The target was a zinc-binding domain-containing protein from Spirochaetota, possibly a single domain of a larger protein, with this sequence: MSFKKKNIHPILKHTPFLGSGRNKIIHSTENPCPEAYLVDVDDRWYIKSIPDGGYVRCPKCFPSKDR

The binder was an antibody Fv, numbered sequentially along each chain, which began as: VH: QVQLQESGPELVKPGASVKISCKASGYTFTDDYMSWVKQSNGKSLEWIGIIDPDVSDTNYNQKFKGKATLTVDQASSTAYMQLNSLTSEDSAVYYCVRLEIRNVAMDYWGQGTTLTVSS VL: DIVLTQSPSSIYASLGERVTLTCKASQDVKKYLNWFQQKPGKSPKTLIYRASRLMDGVPSRFSGGGSGQDYSLTISSLEFEDIGIYYCLQDYQEPITFGGGTRLEIK

This is the structural model for those sequences.
């Protein structure tokens, strides 16, 4: 059995990254960890590529893409 | 400043096709989605579909599948909507509307293209 | 489809009056609710996105709020230029849907 990936926002099917206004951690929209779901709607934003300025991928969201 | 400039009004016969253009400026065209909206009788609004200009991926309102086709030309920063097999029911004002991805905002509207299909 | 129900359908109000419009969604739209204004013969102009965030250039007398299924737009002090029809739209899920509009007029 495989885990079914969940999109955090139903329309943004090809937007792979989710950020927060509170820190520089980038979460996955395709393989979201529990903390990605806790980003308040008022603080979250979506992007196609990781922005400049010290943003880093969440290690929980990005351990492996093919499992 | 973001601007969406649509093509001019169209007067066409039933059964014809039309292609409406929407030229974007003031932002990177491939960064955000483009949506299309039909307004009938100056009131009733219906979402037609959306395109990601970066990869040309589309999703349509089921009501408009087979009626509308969305495309882009990245080189000219222009989105297109083709409407086929026109009837009087297709007479309306058509808007392009940017869906700004960062905030999921339908934020800027074209000026509208009036389509009149005369019987 | 998510149904958006706007109320009231029409408002007649005096200059300087506080005006509140409501938009009720048939299900939770997670604050992905936009408000736009359409003046007679003109194209729509978005005022608010994400339920409460003002577009640049929109006067501060406009504000938005709400969560879940219940959203509102408030004009703190009505001006002549505010005449028009106000619509909500949800961009949470496809198909994107619109309210029926609230017509605002000055008496």
């Amino acid at each position: 059995m495989s885990f079914k990936k969940k999109n955090i926002h139903p329309i943004l099917k090809h937007t792979p990254f989710l950020g927060s206004g509170r820190n520089k951690i980038i979460h996955s929209t395709e393989n979201p960890c529990p903390e990605a779901y806790l980003v308040d709607v008022d603080d979250r934003w979506y992007i196609k590529s990781i922005p400049d300025g010290g943003y880093v991928r969440c290690p929980k969201c990005f351990p492996s893409k093919d499992r | 400043q973001v601007q969406l400039q649509e093509s001019g009004p169209e007067l066409v016969k039933p059964g014809a096709s039309v292609k409406i253009s929407c030229k974007a400026s003031g932002y990177t065209f491939t960064d955000d989605y483009m949506s299309w909206v039909k307004q009938s009788n100056g009131k009733s609004l219906e979402w037609i579909g959306i395109i990601d200009p970066d990869v040309s991926d589309t999703n349509y309102n089921q009501k408009f599948k087979g009626k509308a086709t969305l495309t882009v030309d990245q080189a000219s920063s222009t989105a297109y909507m083709q409407l086929n097999s026109l009837t009087s029911e297709d007479s309306a004002v058509y808007y392009c509307v940017r869906l700004e991805i960062r905030n999921v905002a339908m934020d800027y509207w074209g000026q509208g293209t009036t389509l009149t299909v005369s019987s | 489809d998510i149904v958006l129900t706007q109320s009231p359908s029409s408002i007649y109000a005096s200059l300087g009056e506080r005006v509140t419009l409501t938009c009720k969604a048939s299900q939770d739209v997670k604050k992905y609710l936009n408000w736009f204004q359409q003046k007679p013969g003109k194209s729509p102009k978005t005022l608010i996105y994400r339920a409460s965030r003002l577009m640049d250039g929109v006067p501060s007398r406009f504000s938005g709020g709400g969560s879940g299924q219940d959203y509102s737009l408030t004009i703190s002090s009505l001006e002549f230029e505010d005449i028009g029809i106000y619509y909500c739209l949800q961009d949470y899920q496809e198909p994107i849907t619109f309210g029926g509009g609230t017509r605002l007029e000055i008496k």

The site on the target combined a loop running from I8 to T15 with a second stretch made of helical V41 and D42, a strand from R44 to I47, and K48 just beyond. Every structure and binding effect described here came from computation rather than experiment. Each design was built on, and compared with, the best one so far, called the reference.

The first design combined heavy-chain D31R+Y33W with light-chain I96F. D31 had only grazed target K48, Y33 had rested on L12 and hydrogen-bonded to T15, and I96 had leaned on I11. It ranked worse than the start, and no reliable pose emerged. Larger side chains may have crowded the site, but no single edit could be blamed.

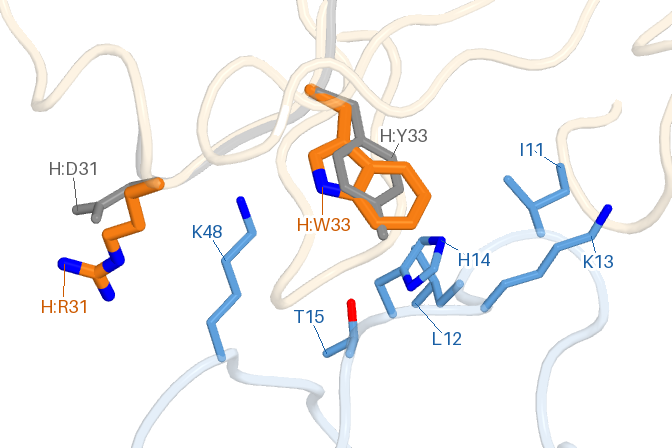
Heavy-chain D31R+Y33W, laid onto the earlier pose near target L12, T15 and K48, with old side chains gray, new ones orange and target residues blue. Throughout, dashed lines are the polar contacts of just the one model drawn; some don't hold up in repeat predictions, and the text doesn't count them.

Next came heavy-chain R102K with light-chain S52K+E94P. R102 had lain against target W45 and paired its backbone with Y46, S52 had made no lasting contact, and E94 had touched I11. Predicted binding was stronger, and this design became the reference. K102 kept the arginine's contacts, K52 formed a salt bridge with target D42, and P94 covered both P10 and I11. Elsewhere, heavy-chain D54, V55 and D57 gained contacts with target K48, H14 and K13, respectively, while light-chain D91 lost its bond to H9. A positive charge beside an aspartate and a nonpolar ring on a nonpolar patch were both plausible contributors.

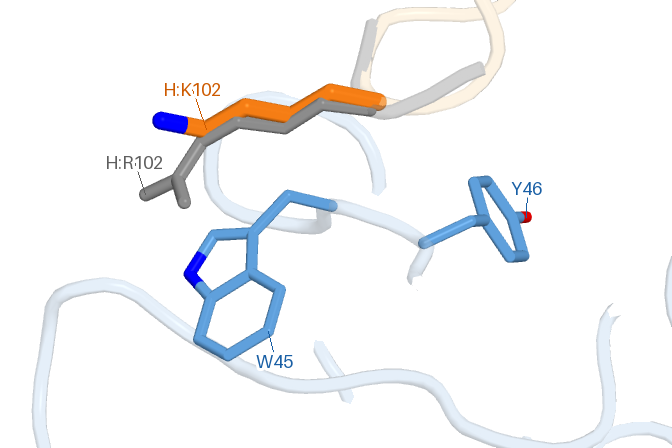
Heavy-chain R102K beside target W45 and Y46.

Heavy-chain D57W+K102R was then joined to light-chain Q93E. D57 had engaged target K13 and H14, K102 had held W45 and Y46, and Q93 had brushed P10 and I11. The design ranked far worse. W57 kept H14 but gave up the K13 salt bridge, R102 matched the lysine's contacts, and E93 had no stable partner. Heavy-chain D54 also lost its bridge to target K48, so weaker charge pairing may have contributed.

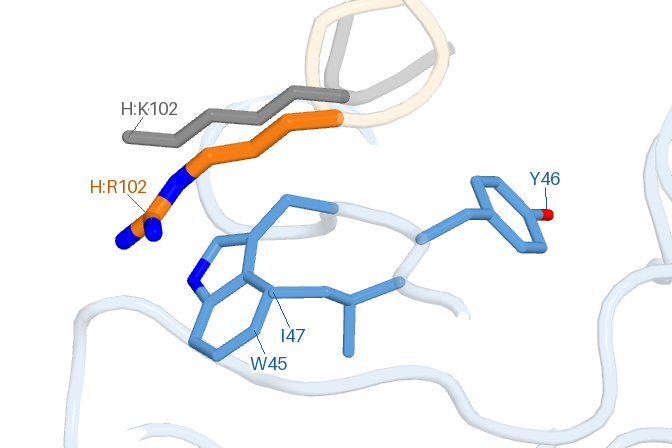
Heavy-chain K102R beside target W45, Y46 and I47.

Another design paired heavy-chain V55N with light-chain K30Y+K31H. V55 had rested on target H14, K30 had grazed V41, and K31 had touched V41 while pairing with D42. It was predicted to bind much more weakly and could not be placed with confidence. Histidine is mostly uncharged at neutral pH, so losing the D42 salt bridge was one possible cause.

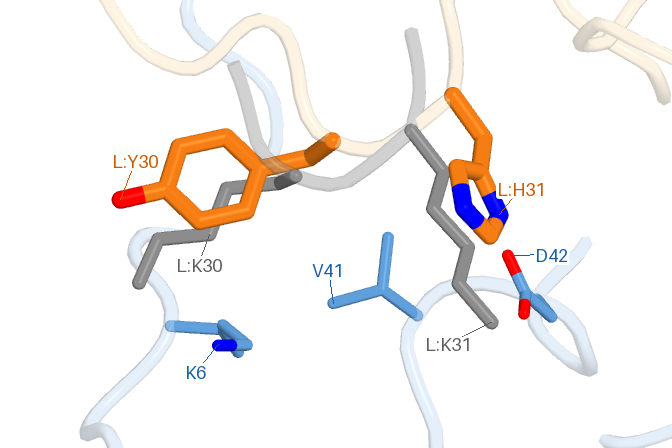
Light-chain K30Y+K31H near target K6, V41 and D42.

Heavy-chain D54E+D57Y+I101E changed the aspartate paired with target K48, the aspartate facing K13 and H14, and the isoleucine nestled against T15, Y46 and K48. This design ranked far worse, with no dependable pose. Burying a glutamate in place of isoleucine would be costly, although the other edits may have shared the blame.

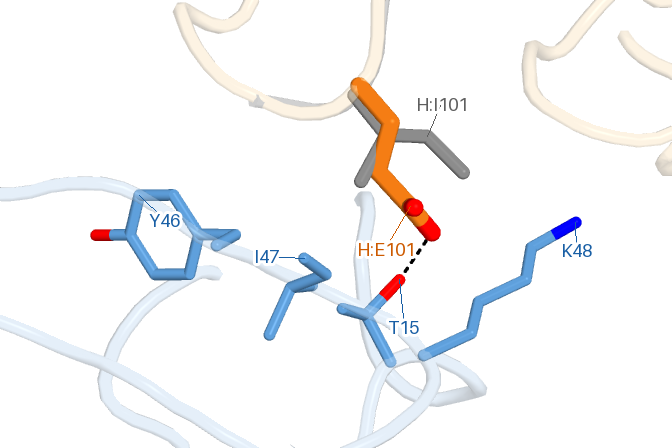
Heavy-chain I101E among target T15, Y46, I47 and K48.

Light-chain R53Y replaced an arginine that had hydrogen-bonded to the backbone of target D42. The edit was expected to hurt. Y53 kept that bond, but light-chain R50 lost its bond to target R44, light-chain Y32 its packing on Y46, and heavy-chain D54 its bridge to K48. Arginine's charge probably suited this acidic corner better than a neutral ring did.

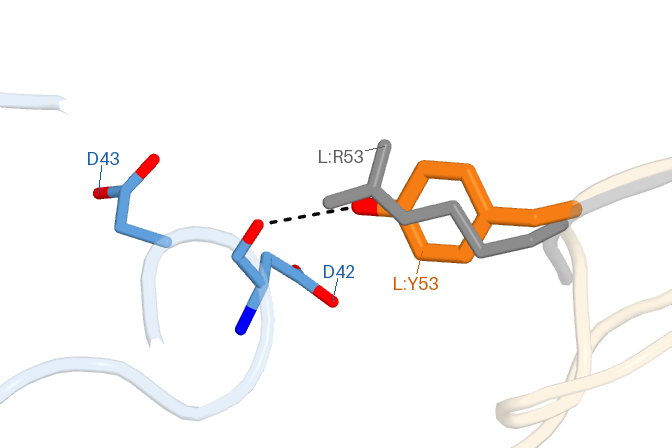
Light-chain R53Y beside target D42 and D43.

The following design carried heavy-chain Y33G+D57Y and light-chain K30R. Y33 had contacted target L12, K13 and T15, D57 had bonded to K13 and H14, and K30 had skimmed V41. Predicted binding was weaker. G33 no longer held the target, Y57 lay on H14 without bonding to it, and R30 sat near the like-charged target R44. Lost polar bonds and repulsion could each have played a part.

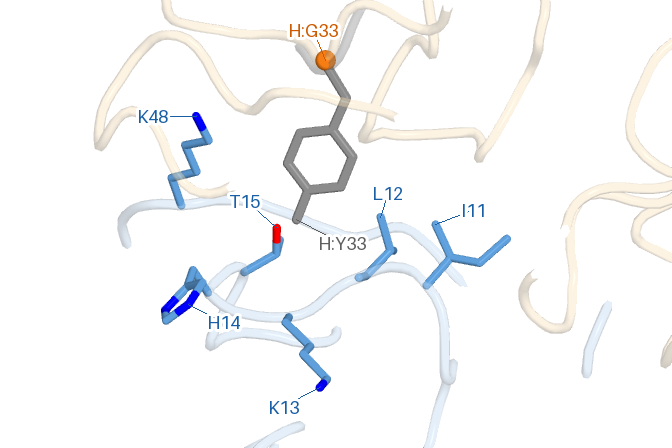
Heavy-chain Y33G facing target I11 through T15 and K48.

Light-chain R50E altered a residue that had touched target V41 and hydrogen-bonded to the backbones of V41 and R44. The design ranked far worse, and its pose was too uncertain to read. Glutamate cannot donate hydrogen bonds to backbone carbonyls, and it would bring negative charge near target D42, which likely explained the drop.

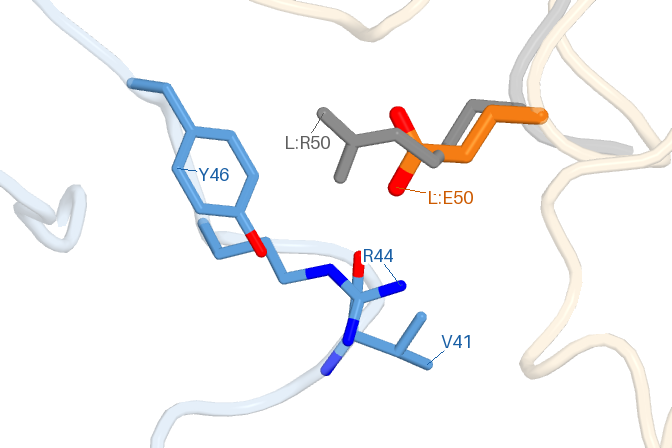
Light-chain R50E near target V41, R44 and Y46.

Heavy-chain K102R was next combined with light-chain K52S+Q93L. K102 had held target W45 and Y46, K52 had paired with D42, and Q93 had lightly touched P10 and I11. The set was expected to hurt. R102 preserved the contacts and L93 settled on P10, but S52 fell short of the target, making the missing salt bridge the likeliest cost.

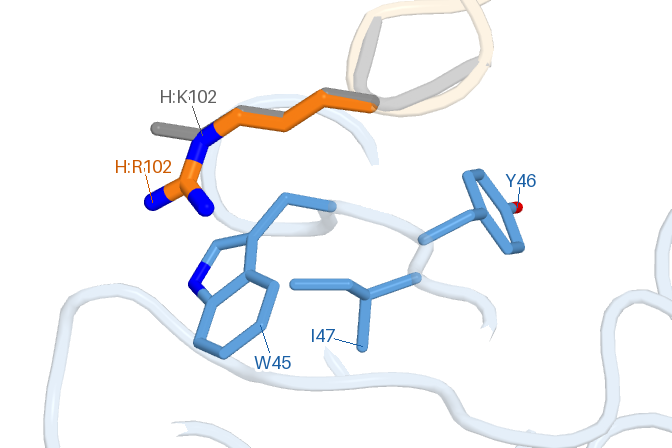
Heavy-chain K102R next to target W45, Y46 and I47.

A related design made the same heavy-chain K102R and light-chain K52S edits and added light-chain D91N, at a residue that had just reached target H9 and I11. It ranked worse. N91 remained marginal, the D42 bridge vanished again, and heavy-chain V104 slipped off target L12. The two results together pointed to the shared edits, without separating them.

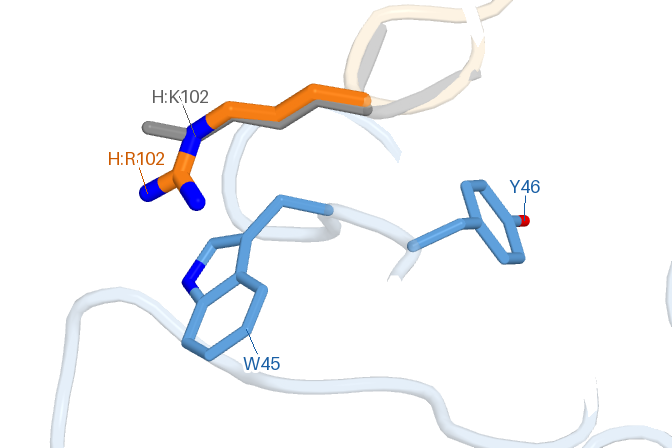
Heavy-chain K102R against target W45 and Y46.

Heavy-chain Y33R+D57W was then tried with light-chain Y32S. Y33 had contacted target L12, K13 and T15, D57 had engaged K13 and H14, and Y32 had lain against H9, V41 and Y46, hydrogen-bonding to Y46. The design was predicted to bind more tightly and became the reference. R33 bonded to T15 and the backbones of I11 and K13, W57 spread over K13 and H14 while bonding to H14, and S32 bonded to H9. Light-chain D91 also regained its backbone bond to H9. Arginine's several hydrogen-bond donors probably suited the exposed loop backbone. D57W had also appeared in a much poorer design, so its own contribution was unclear.

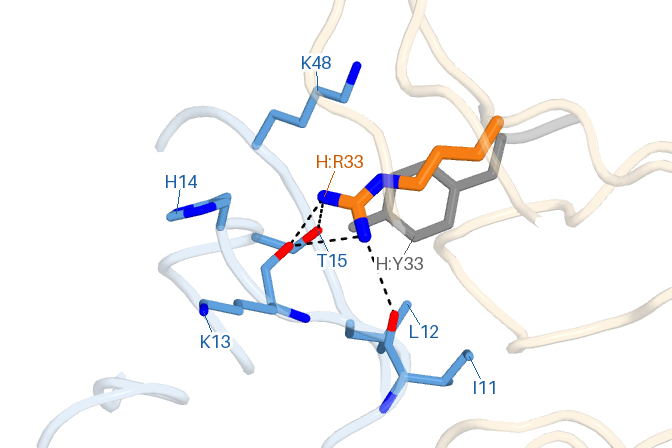
Heavy-chain Y33R facing target I11 through T15 and K48.

Light-chain Q93E was tested alone, at a glutamine that now rested on target P10. It ranked better and was carried into the reference. E93 simply rested on P10 as well, so the contacts did not explain the gain, though long-range attraction to the lysine-rich target was possible. Its earlier poor showing had come with other edits and a different background.

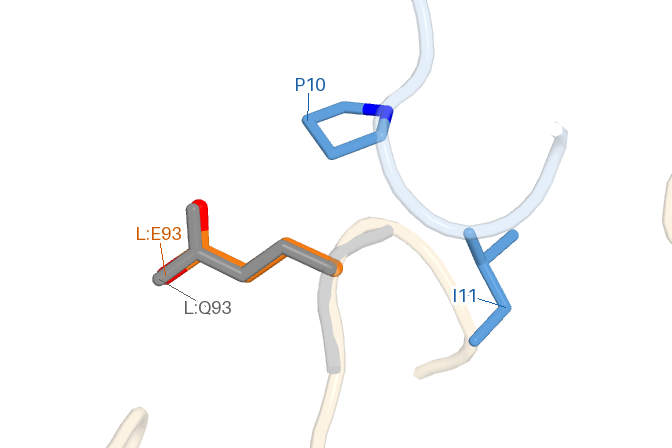
Light-chain Q93E beside target P10 and I11.

Heavy-chain D54Y+I101F came together with light-chain D91Q. D54 had paired with target K48, I101 had fitted against Y46 and K48, and the backbone of D91 had bonded to H9. Predicted binding was far weaker, and no trustworthy pose was found. Removing a salt bridge while forcing a ring into the isoleucine's space may have disrupted the fit around K48.

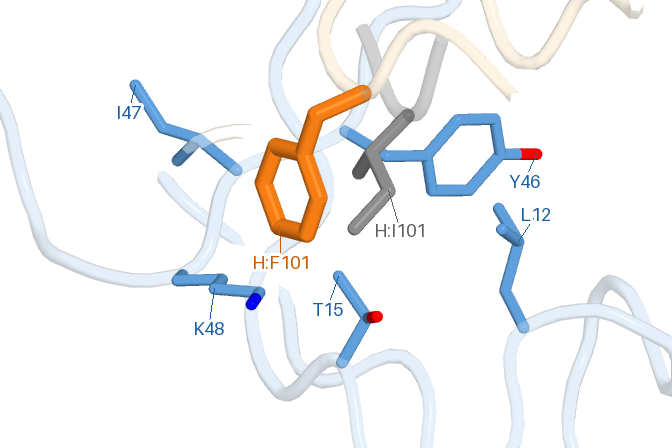
Heavy-chain I101F, laid onto the earlier pose among target L12, T15, Y46, I47 and K48.

Another design joined heavy-chain R33Y to light-chain R50K+Y92F. R33 had bonded to target I11, K13 and T15, R50 to the backbones of V41 and R44, and Y92 had covered H9 and P10 while pairing its backbone with I11. It ranked worse. K50 and F92 reproduced the old contacts, whereas Y33 traded the I11 bond for packing on L12. That trade was the visible difference, though the other edits could have had subtler costs.

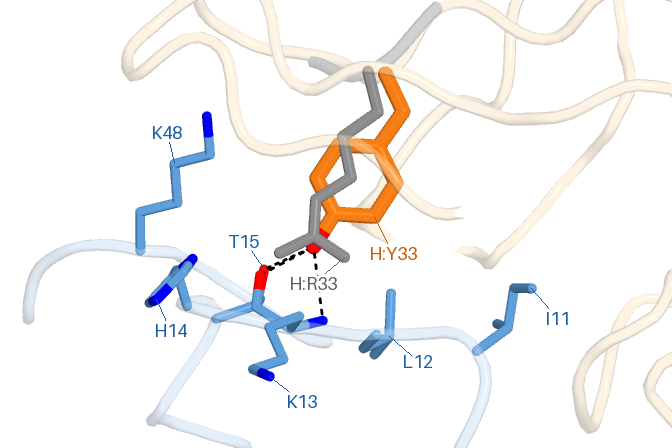
Heavy-chain R33Y facing target I11 through T15 and K48.

Heavy-chain W57Y+I101V+K102Y changed the residues lying on target K13 and H14, on Y46 and K48, and on W45 and Y46, respectively. The combination was expected to hurt. Y57 lacked the hydrogen bond to H14, V101 touched L12 and Y46 but not K48, and Y102 kept the lysine's contacts. Heavy-chain D54 still touched target K48 but lost its salt bridge, suggesting a looser hold on both H14 and K48.

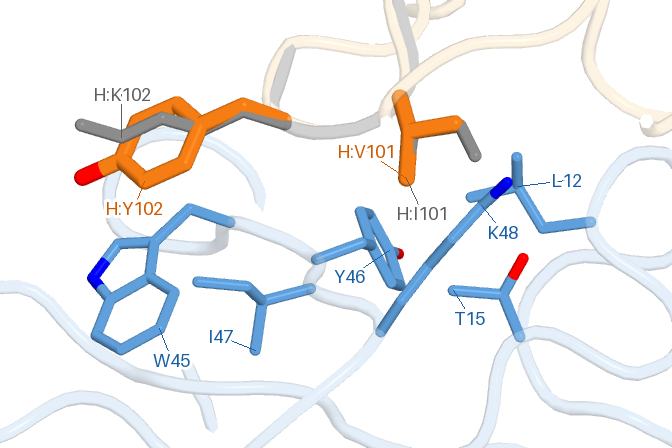
Heavy-chain I101V+K102Y near target L12, T15 and W45 through K48.

Light-chain S32Y put the starting tyrosine in place of the serine bonded to target H9. The design was predicted to bind far more weakly. Y32 packed against H9 and Y46 and bonded to Y46, and light-chain Y92 gained a backbone bond to H9. However, light-chain D91 lost its own bond to H9, and heavy-chain W57 its bond to H14. In this background the bulky ring probably displaced the target loop, and its added contacts did not compensate.

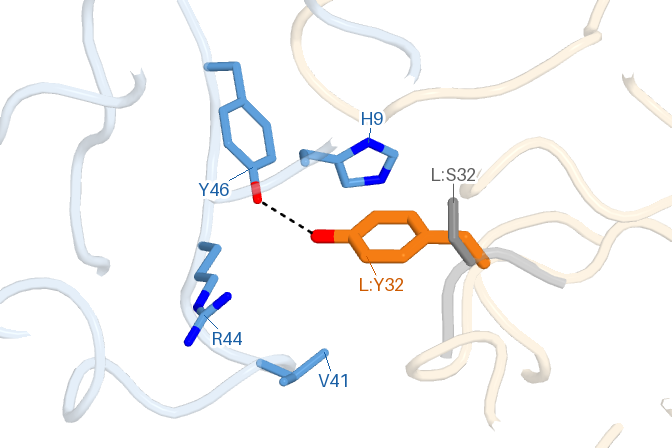
Light-chain S32Y among target H9, V41, R44 and Y46.

Heavy-chain D52N swapped an aspartate paired with target K48 for its neutral counterpart. It ranked worse. N52 still hydrogen-bonded to K48, but without a salt bridge. Since the two side chains are nearly the same shape, the charge itself probably mattered.

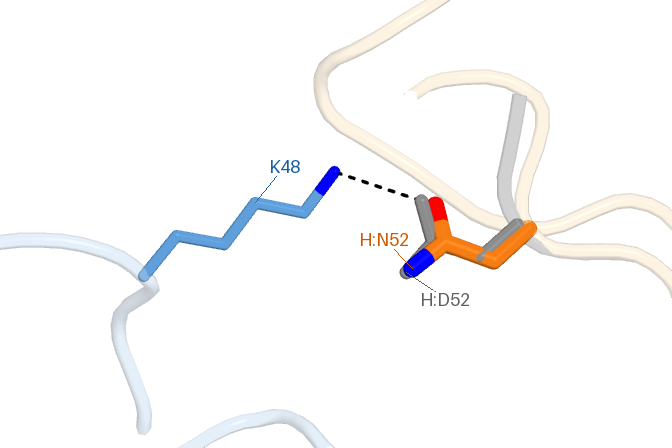
Heavy-chain D52N beside target K48.

The best design overall carried heavy-chain Y33R+D57W+R102K and light-chain Y32S+S52K+Q93E+E94P. It ranked far better than the start and had a confidently predicted interface. Its sequence was: VH: QVQLQESGPELVKPGASVKISCKASGYTFTDDRMSWVKQSNGKSLEWIGIIDPDVSWTNYNQKFKGKATLTVDQASSTAYMQLNSLTSEDSAVYYCVRLEIKNVAMDYWGQGTTLTVSS VL: DIVLTQSPSSIYASLGERVTLTCKASQDVKKSLNWFQQKPGKSPKTLIYRAKRLMDGVPSRFSGGGSGQDYSLTISSLEFEDIGIYYCLQDYEPPITFGGGTRLEIK

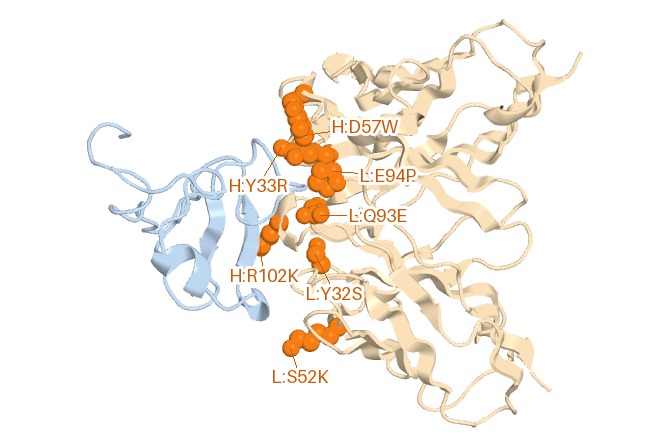
The whole final complex, with the target pale blue, the binder pale orange and side chains that differ from the start as orange spheres.

The predictions favored complementary charges on the two flanks of the site. Target K48 was best met by heavy-chain D52 and D54, and the region around target D42 by light-chain K31, R50, K52 and R53. Single edits supported the charges at heavy-chain 52 and light-chain 50 and 53.

Along the target loop, the models favored a small polar residue at light-chain 32 for H9, and light-chain Y92, E93, P94 and I96 over P10 and I11. The best design also used heavy-chain R33 as a donor to the loop backbone and W57 to cover and bond to H14, although neither was tested alone. At the target strand, heavy-chain I101 and V104 supplied aliphatic packing on Y46, while position 102 kept its backbone bond whether it held lysine, arginine or tyrosine.

The clearest things to avoid, by these predictions, were an acid at light-chain 50, tyrosine at light-chain 32 in the final background, and loss of charge at heavy-chain 52 or light-chain 53. Charged or aromatic replacements for heavy-chain I101 also looked unfavorable, though they were seen only alongside other edits.